The target was the Peptidase M48 domain-containing protein from Reyranella, and the binder was a nanobody, a single antibody domain whose residues are numbered here sequentially along the chain.

Target sequence: MILGSVTPKRHLRSLQDLRHRTRIERIVGRFAARFPAIWFDILWTSPTCNAQAFVLDGRQRVRLYGGLARHRRLSIAGIAWVMAHEAGHHLGGPPLHPHYFWLSSEERADEWAATRGLQAVFGRSLGRRYATVGRREAMKVADL

Starting nanobody sequence: EVQLVESGGGLVQAGGSLRLSCVASGITIGNSVSAWYRQPPGNERDWVATIDPIETDYADSVKGRFTVSRDNAKNTLYLQMNSLEPEDTATYYCWDYKHRIWGQGTLVTVSS

Structure prediction before any mutation:
């Protein structure tokens, strides 16, 4: 997904959907509690359809943009997958990204998310389910 | 000012119990994600337990022995530690997601 792509309004939950915001904050908080070296944040109001792993001020960061957080086609499973994938860029190790060599490659991030990250946060059974269901949801959103 | 203050640590014999408290001020923790960590002497800080408004989760090494809970009226997070083992010796820290802050820690020493 390219940074700057926006979620069409018809696929975007209201900024005032506080119940959904609470669900998203709970999921992100669970990742933050398990991986405290990473700063996880949510840009709720942004319509950008993306999530991002990066380093700023010497700190590993994962950012969830509002276009994904509020996307009507992503369930909690999809959000969980996205968060785990982005954390995997920081925590997955080799093979590394060819341009941003302090990050794991896309393939390694996927593998880490599926085998380590989701299970660490949600347990073995639910983590495996999120790895399949959530990844499928995220792939469909990325193809739009 | 936002603070988390742990207490309840001390020396205890193997098989014993302790209850740790983490009092929050300047924030409300009842609707947040909170966690306990521990740092054994000379080792890295390890995750112990997480609590959110809906559920709790535990590291495998403490499942069945430790219980995390909170009292919203007292704005306090608890860790009930039962059947303590020498390997549980560590400084225990509480953490809260909303302000991304740590407490100062409370030392638990489990003697054989």
């Amino acid at each position: 997904m390219i940074l700057g792509s926006v979620t069409p309004k018809r696929h975007l939950r209201s900024l005032q959907d506080l119940r959904h915001r609470t669900r998203i904050e709970r999921i992100v908080g669970r990742f933050a509690a398990r991986f405290p070296a990473i700063w996880f944040d949510i840009l709720w109001t942004s319509p950008t359809c993306n999530a991002q792993a990066f380093v700023l001020d010497g700190r590993q960061r994962v950012r969830l943009y509002g276009g994904l957080a509020r996307h009507r086609r992503l369930s909690i499973a999809g959000i969980a997958w996205v968060m785990a994938h982005e954390a995997g860029h920081h925590l997955g190790g080799p093979p590394l990204h060819p341009h941003y060599f302090w990050l794991s490659s896309e393939e390694r991030a996927d593998e880490w998310a599926a085998t380590r990250g989701l299970q660490a946060v949600f347990g073995r059974s639910l983590g495996r389910r999120y790895a399949t269901v959530g990844r499928r949801e995220a792939m469909k959103v990325a193809d739009l | 000012e936002v603070q988390l203050v742990e207490s309840g640590g001390g020396l205890v014999q193997a098989g014993g119990s302790l209850r740790l408290s983490c009092v929050a001020s300047g924030i409300t923790i009842g609707n947040s994600v909170s966690a306990w960590y521990r740092q054994p002497p000379g080792n890295e800080r390890d995750w112990v337990a997480t609590i959110d408004p809906i559920e709790t989760d535990y590291a495998d090494s403490v499942k069945g022995r430790f219980t995390v809970s909170r009292d919203n009226a007292k704005n306090t997070l608890y860790l009930q530690m039962n059947s303590l083992e020498p390997e549980d010796t560590a400084t225990y820290y509480c953490w809260d997601y909303k302000h991304r802050i740590w407490g100062q820690g409370t030392l638990v020493t489990v003697s054989s």

Every structure and every outcome given below was computed by a model, and none was measured in an experiment.

The first step was D52E, in the second complementarity-determining region (CDR2), one of the three binding loops. In the starting design, Asp52 packed against target Arg26 and formed salt bridges with target Arg26 and Arg30, both on a helix. Relative to the starting design, D52E was predicted to make the interaction with the target much weaker, so Asp52 was kept. The model could not place Glu52 with confidence. Glutamate carries the same negative charge on a longer side chain, so the likely problem was length: the site seems to have little room for the extra carbon.

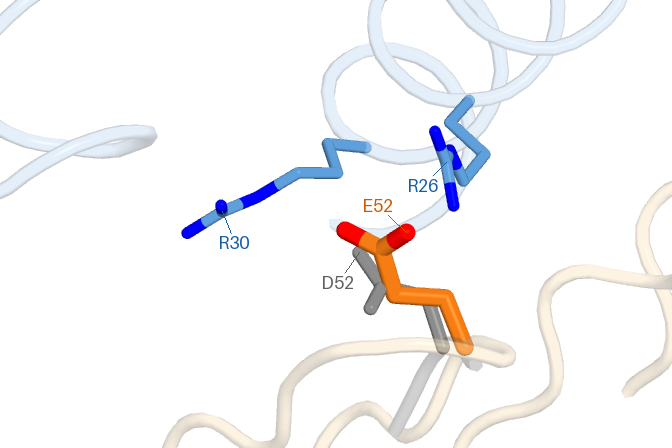
Close-up of D52E, with the old aspartate in gray, the new glutamate in orange and target residues Arg26 and Arg30 in blue. Throughout, dashed lines are the polar contacts of just the one model drawn; the text follows the consensus of the predictions, so the two can differ.

Two replacements were made together in the next step, S34N + H99G. Ser34 lies in CDR1 and His99 in CDR3, and neither had a lasting contact with the target. Predicted binding after S34N + H99G was stronger, and both replacements were carried into the working design. Neither Asn34 nor Gly99 gained a steady target contact, so the contacts do not explain the gain. An indirect effect on the shape of the loops is possible, since glycine is the most flexible residue, but the step does not show which replacement mattered.

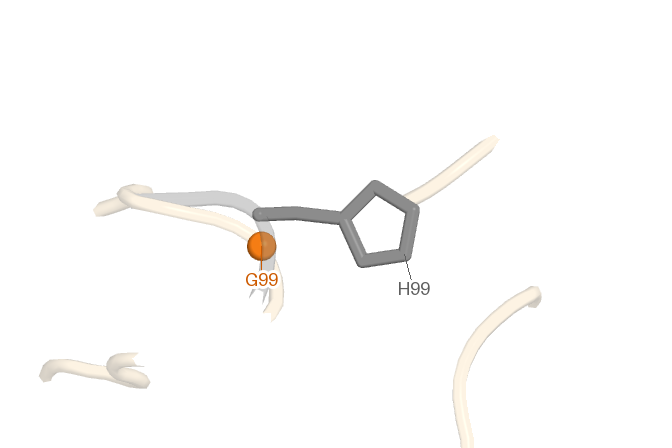
Close-up of H99G, where no target residue lies close enough to be drawn.

K98R exchanged one positively charged CDR3 residue for another. Lys98 had no steady contact with the target in the working design at this point. K98R was evaluated for its effect on binding to the target, and the predicted call was neutral, so Lys98 stayed. Arg98 made no steady contact either, although binder Asp57, in CDR2, gained a modelled salt bridge with target Arg30. Keeping the charge at a position that did not touch the target probably left little to change.

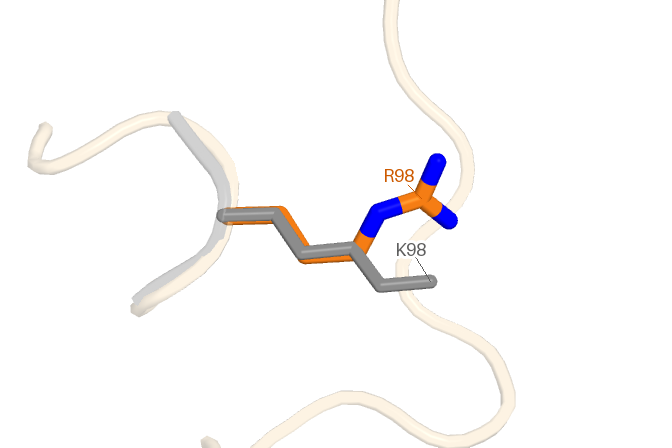
Close-up of K98R, where no target residue lies close enough to be drawn.

In W95F, the replaced residue was Trp95 of CDR3, which packed on target Ala32 and Ala33, two small helix residues. Once W95F was made, the binder was expected to grip the target far more loosely than the working design did, and Trp95 was retained. Phe95 had no reliable position in the model. Phenylalanine is also aromatic but smaller, so the loss suggests that the larger surface of tryptophan was needed to cover these alanines.

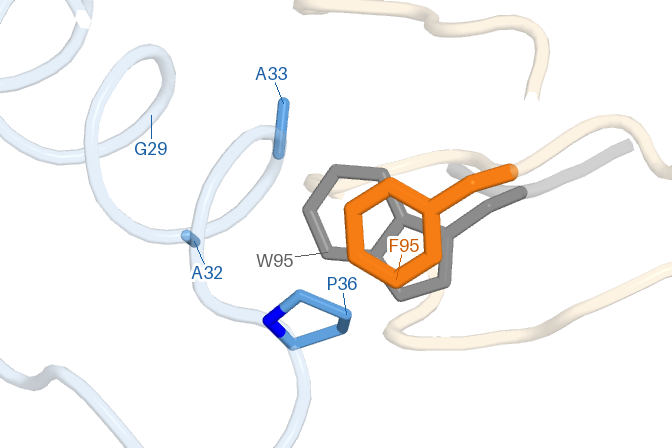
Close-up of W95F, with target residues Gly29, Ala32, Ala33 and Pro36 drawn.

R100N shortened another CDR3 side chain and removed its charge. Arg100 had packed on target Trp39 and hydrogen-bonded to the backbone of target Phe40, both in a strand. Within the binding region of the nanobody, R100N was predicted to favor binding to the target, and Asn100 became part of the working design. This happened even though Asn100 itself held no steady contact in the model. Elsewhere, binder Lys98 gained a salt bridge with target Glu25, and this new pairing of opposite charges may have more than repaid the contacts that were lost.

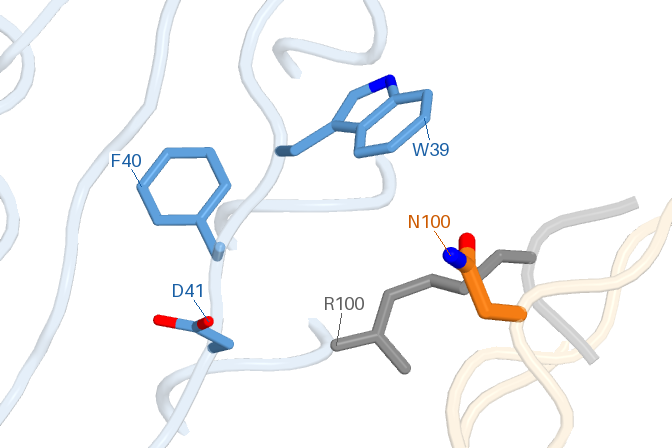
Close-up of R100N, with target residues Trp39, Phe40 and Asp41 drawn.

The paired step T50S + I54Y changed two CDR2 residues. Thr50 made only a marginal contact with target Ala33, while Ile54 packed on target Arg26. The model said that T50S + I54Y greatly weakened the interface with the target, and both original residues were kept. Neither Ser50 nor Tyr54 could be positioned confidently. Tyrosine is bulkier and more polar than isoleucine and may have fitted poorly beside Arg26, but because the two were changed together, the loss cannot be assigned to either one.

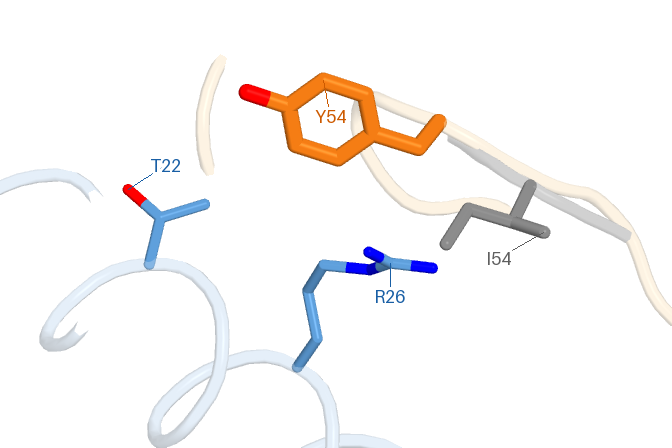
Close-up of I54Y, with target residues Thr22 and Arg26 drawn.

T50W put a large aromatic residue at position 50, where Thr50 had only grazed target Ala33. Relative to the working design, T50W was predicted to make the interaction with the target much weaker, and threonine remained. The new Trp50 did make contacts, packing on target Arg30, Ala33 and Arg34, but the salt bridge between binder Glu55 and target Arg26 disappeared from the model. The likely reading is that the bulk of tryptophan disturbed its surroundings, so that its own contacts came at too high a price.

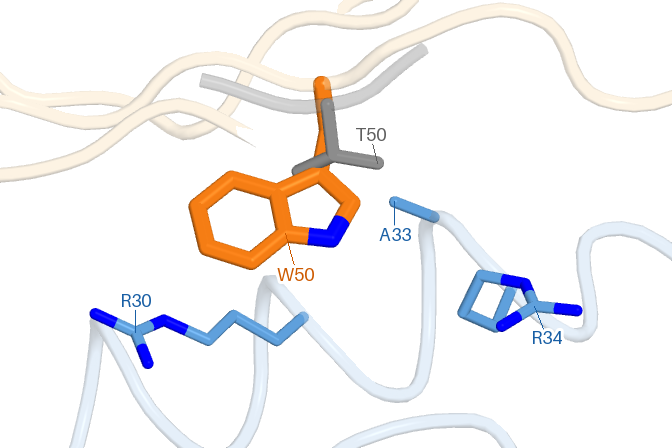
Close-up of T50W, with target residues Arg30, Ala33 and Arg34 drawn.

D52K + I54Q altered two CDR2 residues that both faced target Arg26. In the working design, Asp52 packed on Arg26 and formed a salt bridge with it, and Ile54 packed on the same arginine. Predicted binding after D52K + I54Q was much weaker, and neither replacement was kept. Both new side chains lacked a trustworthy position. Lysine reverses the charge at position 52 and would be expected to repel the arginine that aspartate attracted, although the share due to I54Q remains unknown.

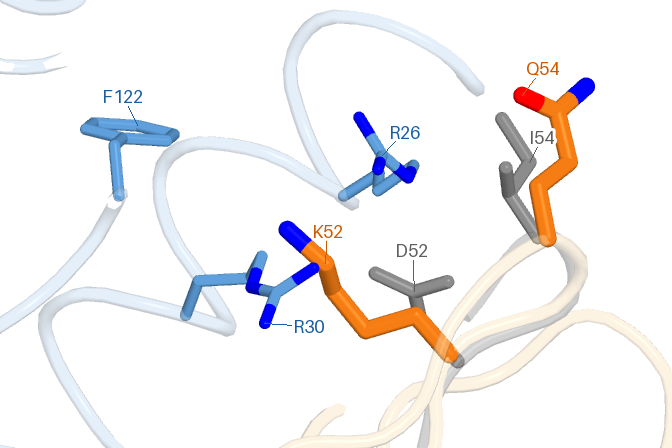
Close-up of D52K + I54Q, laid onto the earlier design's pose, with target residues Arg26, Arg30 and Phe122 drawn.

W95Y returned to the CDR3 tryptophan packed on target Ala32 and Ala33. The replacement was evaluated for its effect on binding to the target, and the predicted call was strongly unfavorable, so Trp95 stayed. Tyr95 could not be placed with any certainty. Like phenylalanine, tyrosine has a smaller ring system than tryptophan, and it also brings a polar hydroxyl group. The result is consistent with a need for the full size of tryptophan against the alanines.

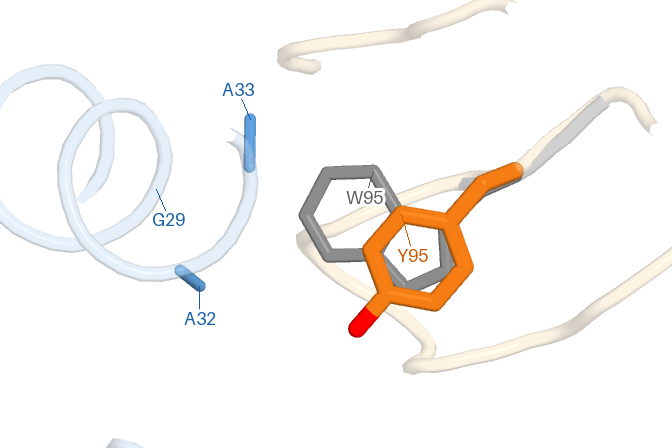
Close-up of W95Y, laid onto the earlier design's pose, with target residues Gly29, Ala32 and Ala33 drawn.

V33H + W95L joined a CDR1 replacement to one in CDR3. Val33 packed on target Arg26 and Gly29, and Trp95 on target Ala32 and Ala33. Once V33H + W95L was made, the binder was expected to grip the target far more loosely than the working design did, and both original residues were retained. The model gave no dependable placement for His33 or Leu95. Leucine is smaller than tryptophan and not aromatic, which fits the earlier losses at position 95, but the contribution of histidine cannot be separated here.

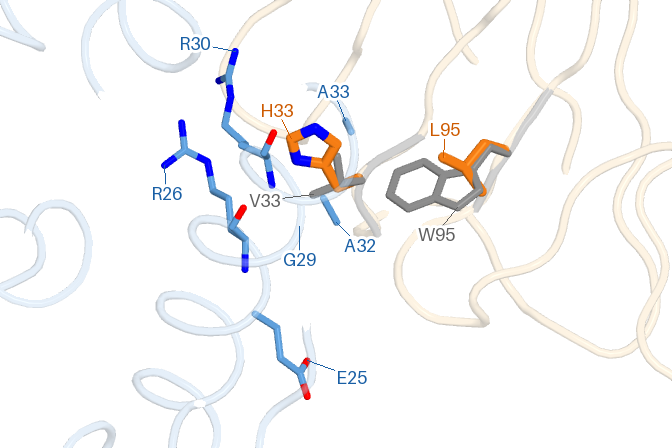
Close-up of V33H + W95L, laid onto the earlier design's pose, with target residues Glu25, Arg26, Gly29, Arg30, Ala32 and Ala33 drawn.

V33W changed the CDR1 valine alone, replacing a compact side chain that packed on target Arg26 and Gly29 with the largest one available. Within the binding region of the nanobody, V33W was predicted to disfavor binding to the target strongly, and Val33 was kept. The position of Trp33 was not resolved with confidence. Size is the probable cause: a space that suited valine next to a glycine may not admit a double ring.

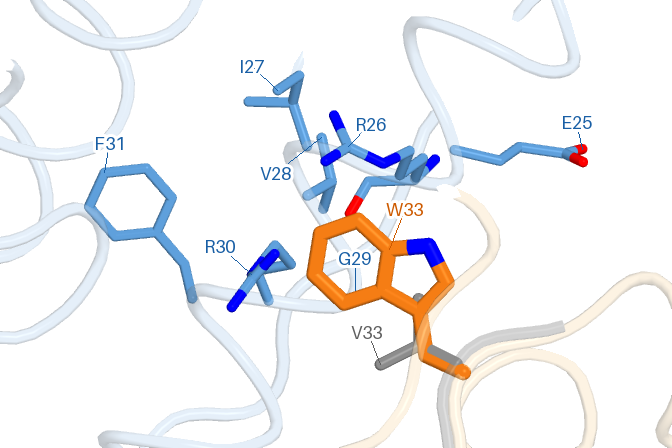
Close-up of V33W, laid onto the earlier design's pose, with target residues Glu25, Arg26, Ile27, Val28, Gly29, Arg30 and Phe31 drawn.

Y97F removed only a hydroxyl group from a CDR3 side chain. Tyr97 packed on target Val28, Gly29 and Ala32 along the helix. The model said that Y97F strengthened the interface with the target, and Phe97 entered the working design. Phe97 kept all three contacts and added packing on target Glu25. With no hydroxyl to keep hydrated, the less polar ring was probably better suited to this largely nonpolar patch.

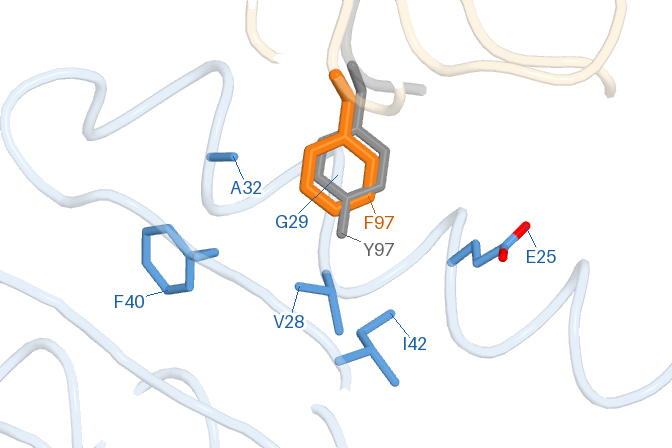
Close-up of Y97F, with target residues Glu25, Val28, Gly29, Ala32, Phe40 and Ile42 drawn.

D57W + W95I combined a CDR2 replacement with one in CDR3. Asp57 made only slight contact with target Arg30, Arg34 and Val121, whereas Trp95 packed on target Ala32 and Ala33. Relative to the working design, D57W + W95I was predicted to make the interaction with the target much weaker, and neither was adopted. Trp57 and Ile95 both lacked a confident position. Isoleucine loses the size and aromatic character of tryptophan, a plausible cause, while D57W, which removes a negative charge near two arginines, may also have contributed.

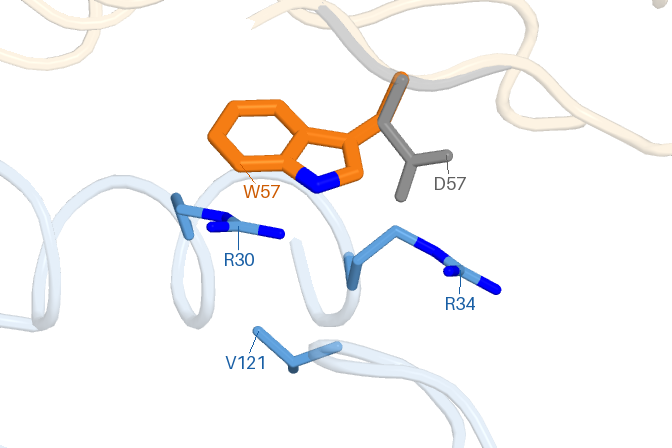
Close-up of D57W, laid onto the earlier design's pose, with target residues Arg30, Arg34 and Val121 drawn.

D52W replaced the CDR2 aspartate that packed on target Arg26 and paired with its charge. Predicted binding after D52W was much weaker, so Asp52 stayed in place. The model did not settle on a position for Trp52. Tryptophan is uncharged and far larger than aspartate, so it could neither form the salt bridge nor, in all likelihood, fit the same space.

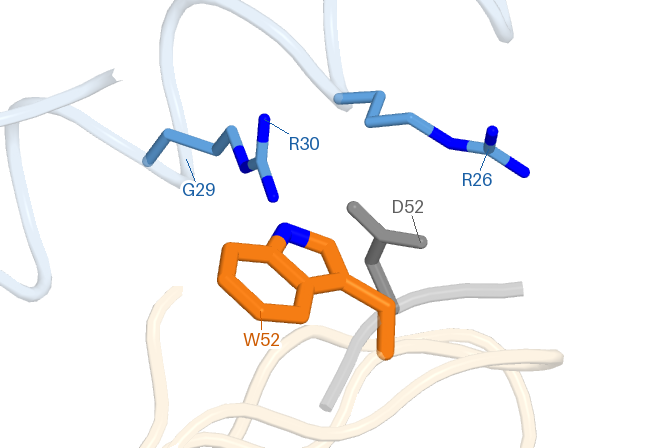
Close-up of D52W, with target residues Arg26, Gly29 and Arg30 drawn.

E55Y affected another acidic CDR2 residue, Glu55, which formed salt bridges with target Arg26 and Arg30. The replacement was evaluated for its effect on binding to the target, and the predicted call was unfavorable, though not among the most severe, so Glu55 was kept. Tyr55 still packed on Arg30 and made a hydrogen bond with it. However, the modelled salt bridges from binder Asp52 to target Arg26 and from binder Lys98 to target Glu25 were also lost. An uncharged tyrosine probably could not make up for the missing negative charge beside two arginines.

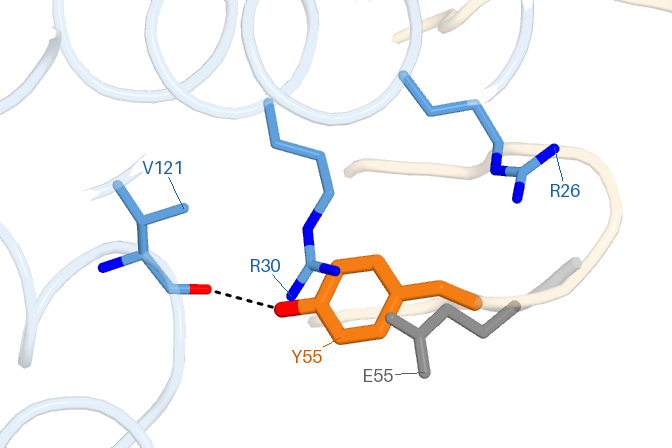
Close-up of E55Y, with target residues Arg26, Arg30 and Val121 drawn.

V33I was a small change in CDR1, adding one carbon to the valine that packed on target Arg26 and Gly29. Once V33I was made, the binder was expected to grip the target far more loosely than the working design did, and valine remained. Ile33 packed on the same two target residues, so the listed contacts do not account for the size of the loss. Tight space around position 33 is a possible explanation, but only a tentative one.

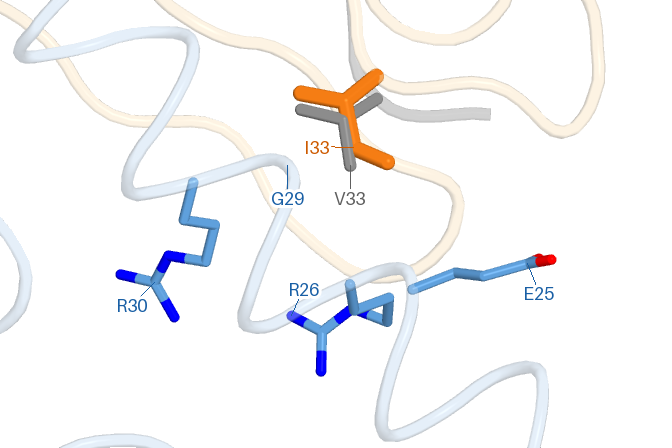
Close-up of V33I, with target residues Glu25, Arg26, Gly29 and Arg30 drawn.

I54E placed a negative charge in CDR2 where Ile54 had packed on target Arg26. Within the binding region of the nanobody, I54E was predicted to have a neutral influence on binding to the target, and Ile54 was kept. Glu54 still packed on Arg26 and added a salt bridge with it, while binder Asn100 lost its packing on target Trp39. The gain in charge pairing may have been offset by that loss.

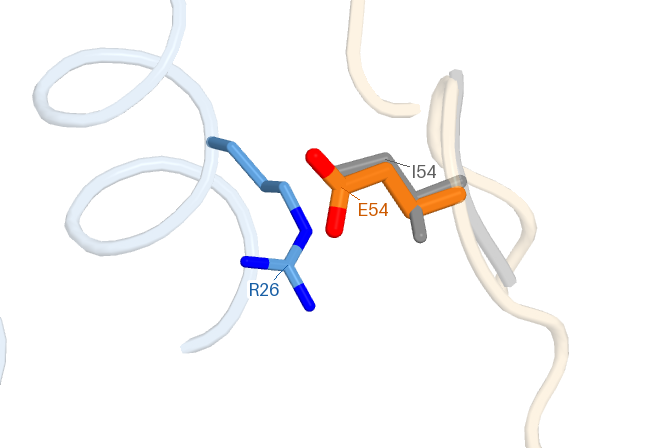
Close-up of I54E, with target residue Arg26 drawn.

The best design overall was therefore the one that had stood since Y97F. It differed from the starting nanobody by S34N, H99G, R100N and Y97F, and its predicted binding was far stronger than that of the start.

Final nanobody sequence: EVQLVESGGGLVQAGGSLRLSCVASGITIGNSVNAWYRQPPGNERDWVATIDPIETDYADSVKGRFTVSRDNAKNTLYLQMNSLEPEDTATYYCWDFKGNIWGQGTLVTVSS

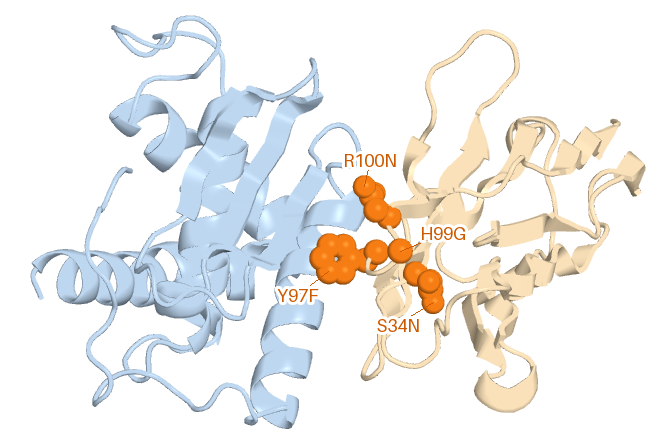
The whole final complex, with the target in pale blue, the binder in pale orange and the side chains that differ from the start shown as orange spheres.

Taken together, the predictions favor a binder that offers this target negative charge on one side and a nonpolar, aromatic surface on the other. The charged side is CDR2, facing target Arg26 and Arg30. Position 52 calls for aspartate specifically, since a longer acid, a large aromatic and, in a paired step, a lysine were all predicted to be much worse. Position 55 favors glutamate over tyrosine. Position 54 is more tolerant: isoleucine and glutamate were predicted to serve about equally well, while tyrosine and glutamine appeared only in paired steps that failed and remain unsettled.

The nonpolar side is CDR3, lying along the target helix. Position 95 needs tryptophan against Ala32 and Ala33. Phenylalanine and tyrosine were each predicted to be much worse alone, and the steps containing leucine or isoleucine also did badly. Position 97 favors phenylalanine over tyrosine against Glu25, Val28, Gly29 and Ala32. At position 100, asparagine was predicted to be better than arginine despite giving up direct contacts, and lysine at position 98 can then pair with Glu25. Arginine at 98 was neutral, but it was tested only before that pairing appeared.

Bulk is the main thing to avoid near the center. Position 33 favors valine, since even isoleucine was predicted to cost a great deal, and position 50 should not carry tryptophan. Asparagine at 34 and glycine at 99 are worth keeping as a pair, although which of them helps, and how, is still unknown. In the final model, framework residues Tyr37, Trp47 and Trp102 also touch target Ala33, Arg34 and Pro36; they were never varied, so their importance remains untested even by prediction.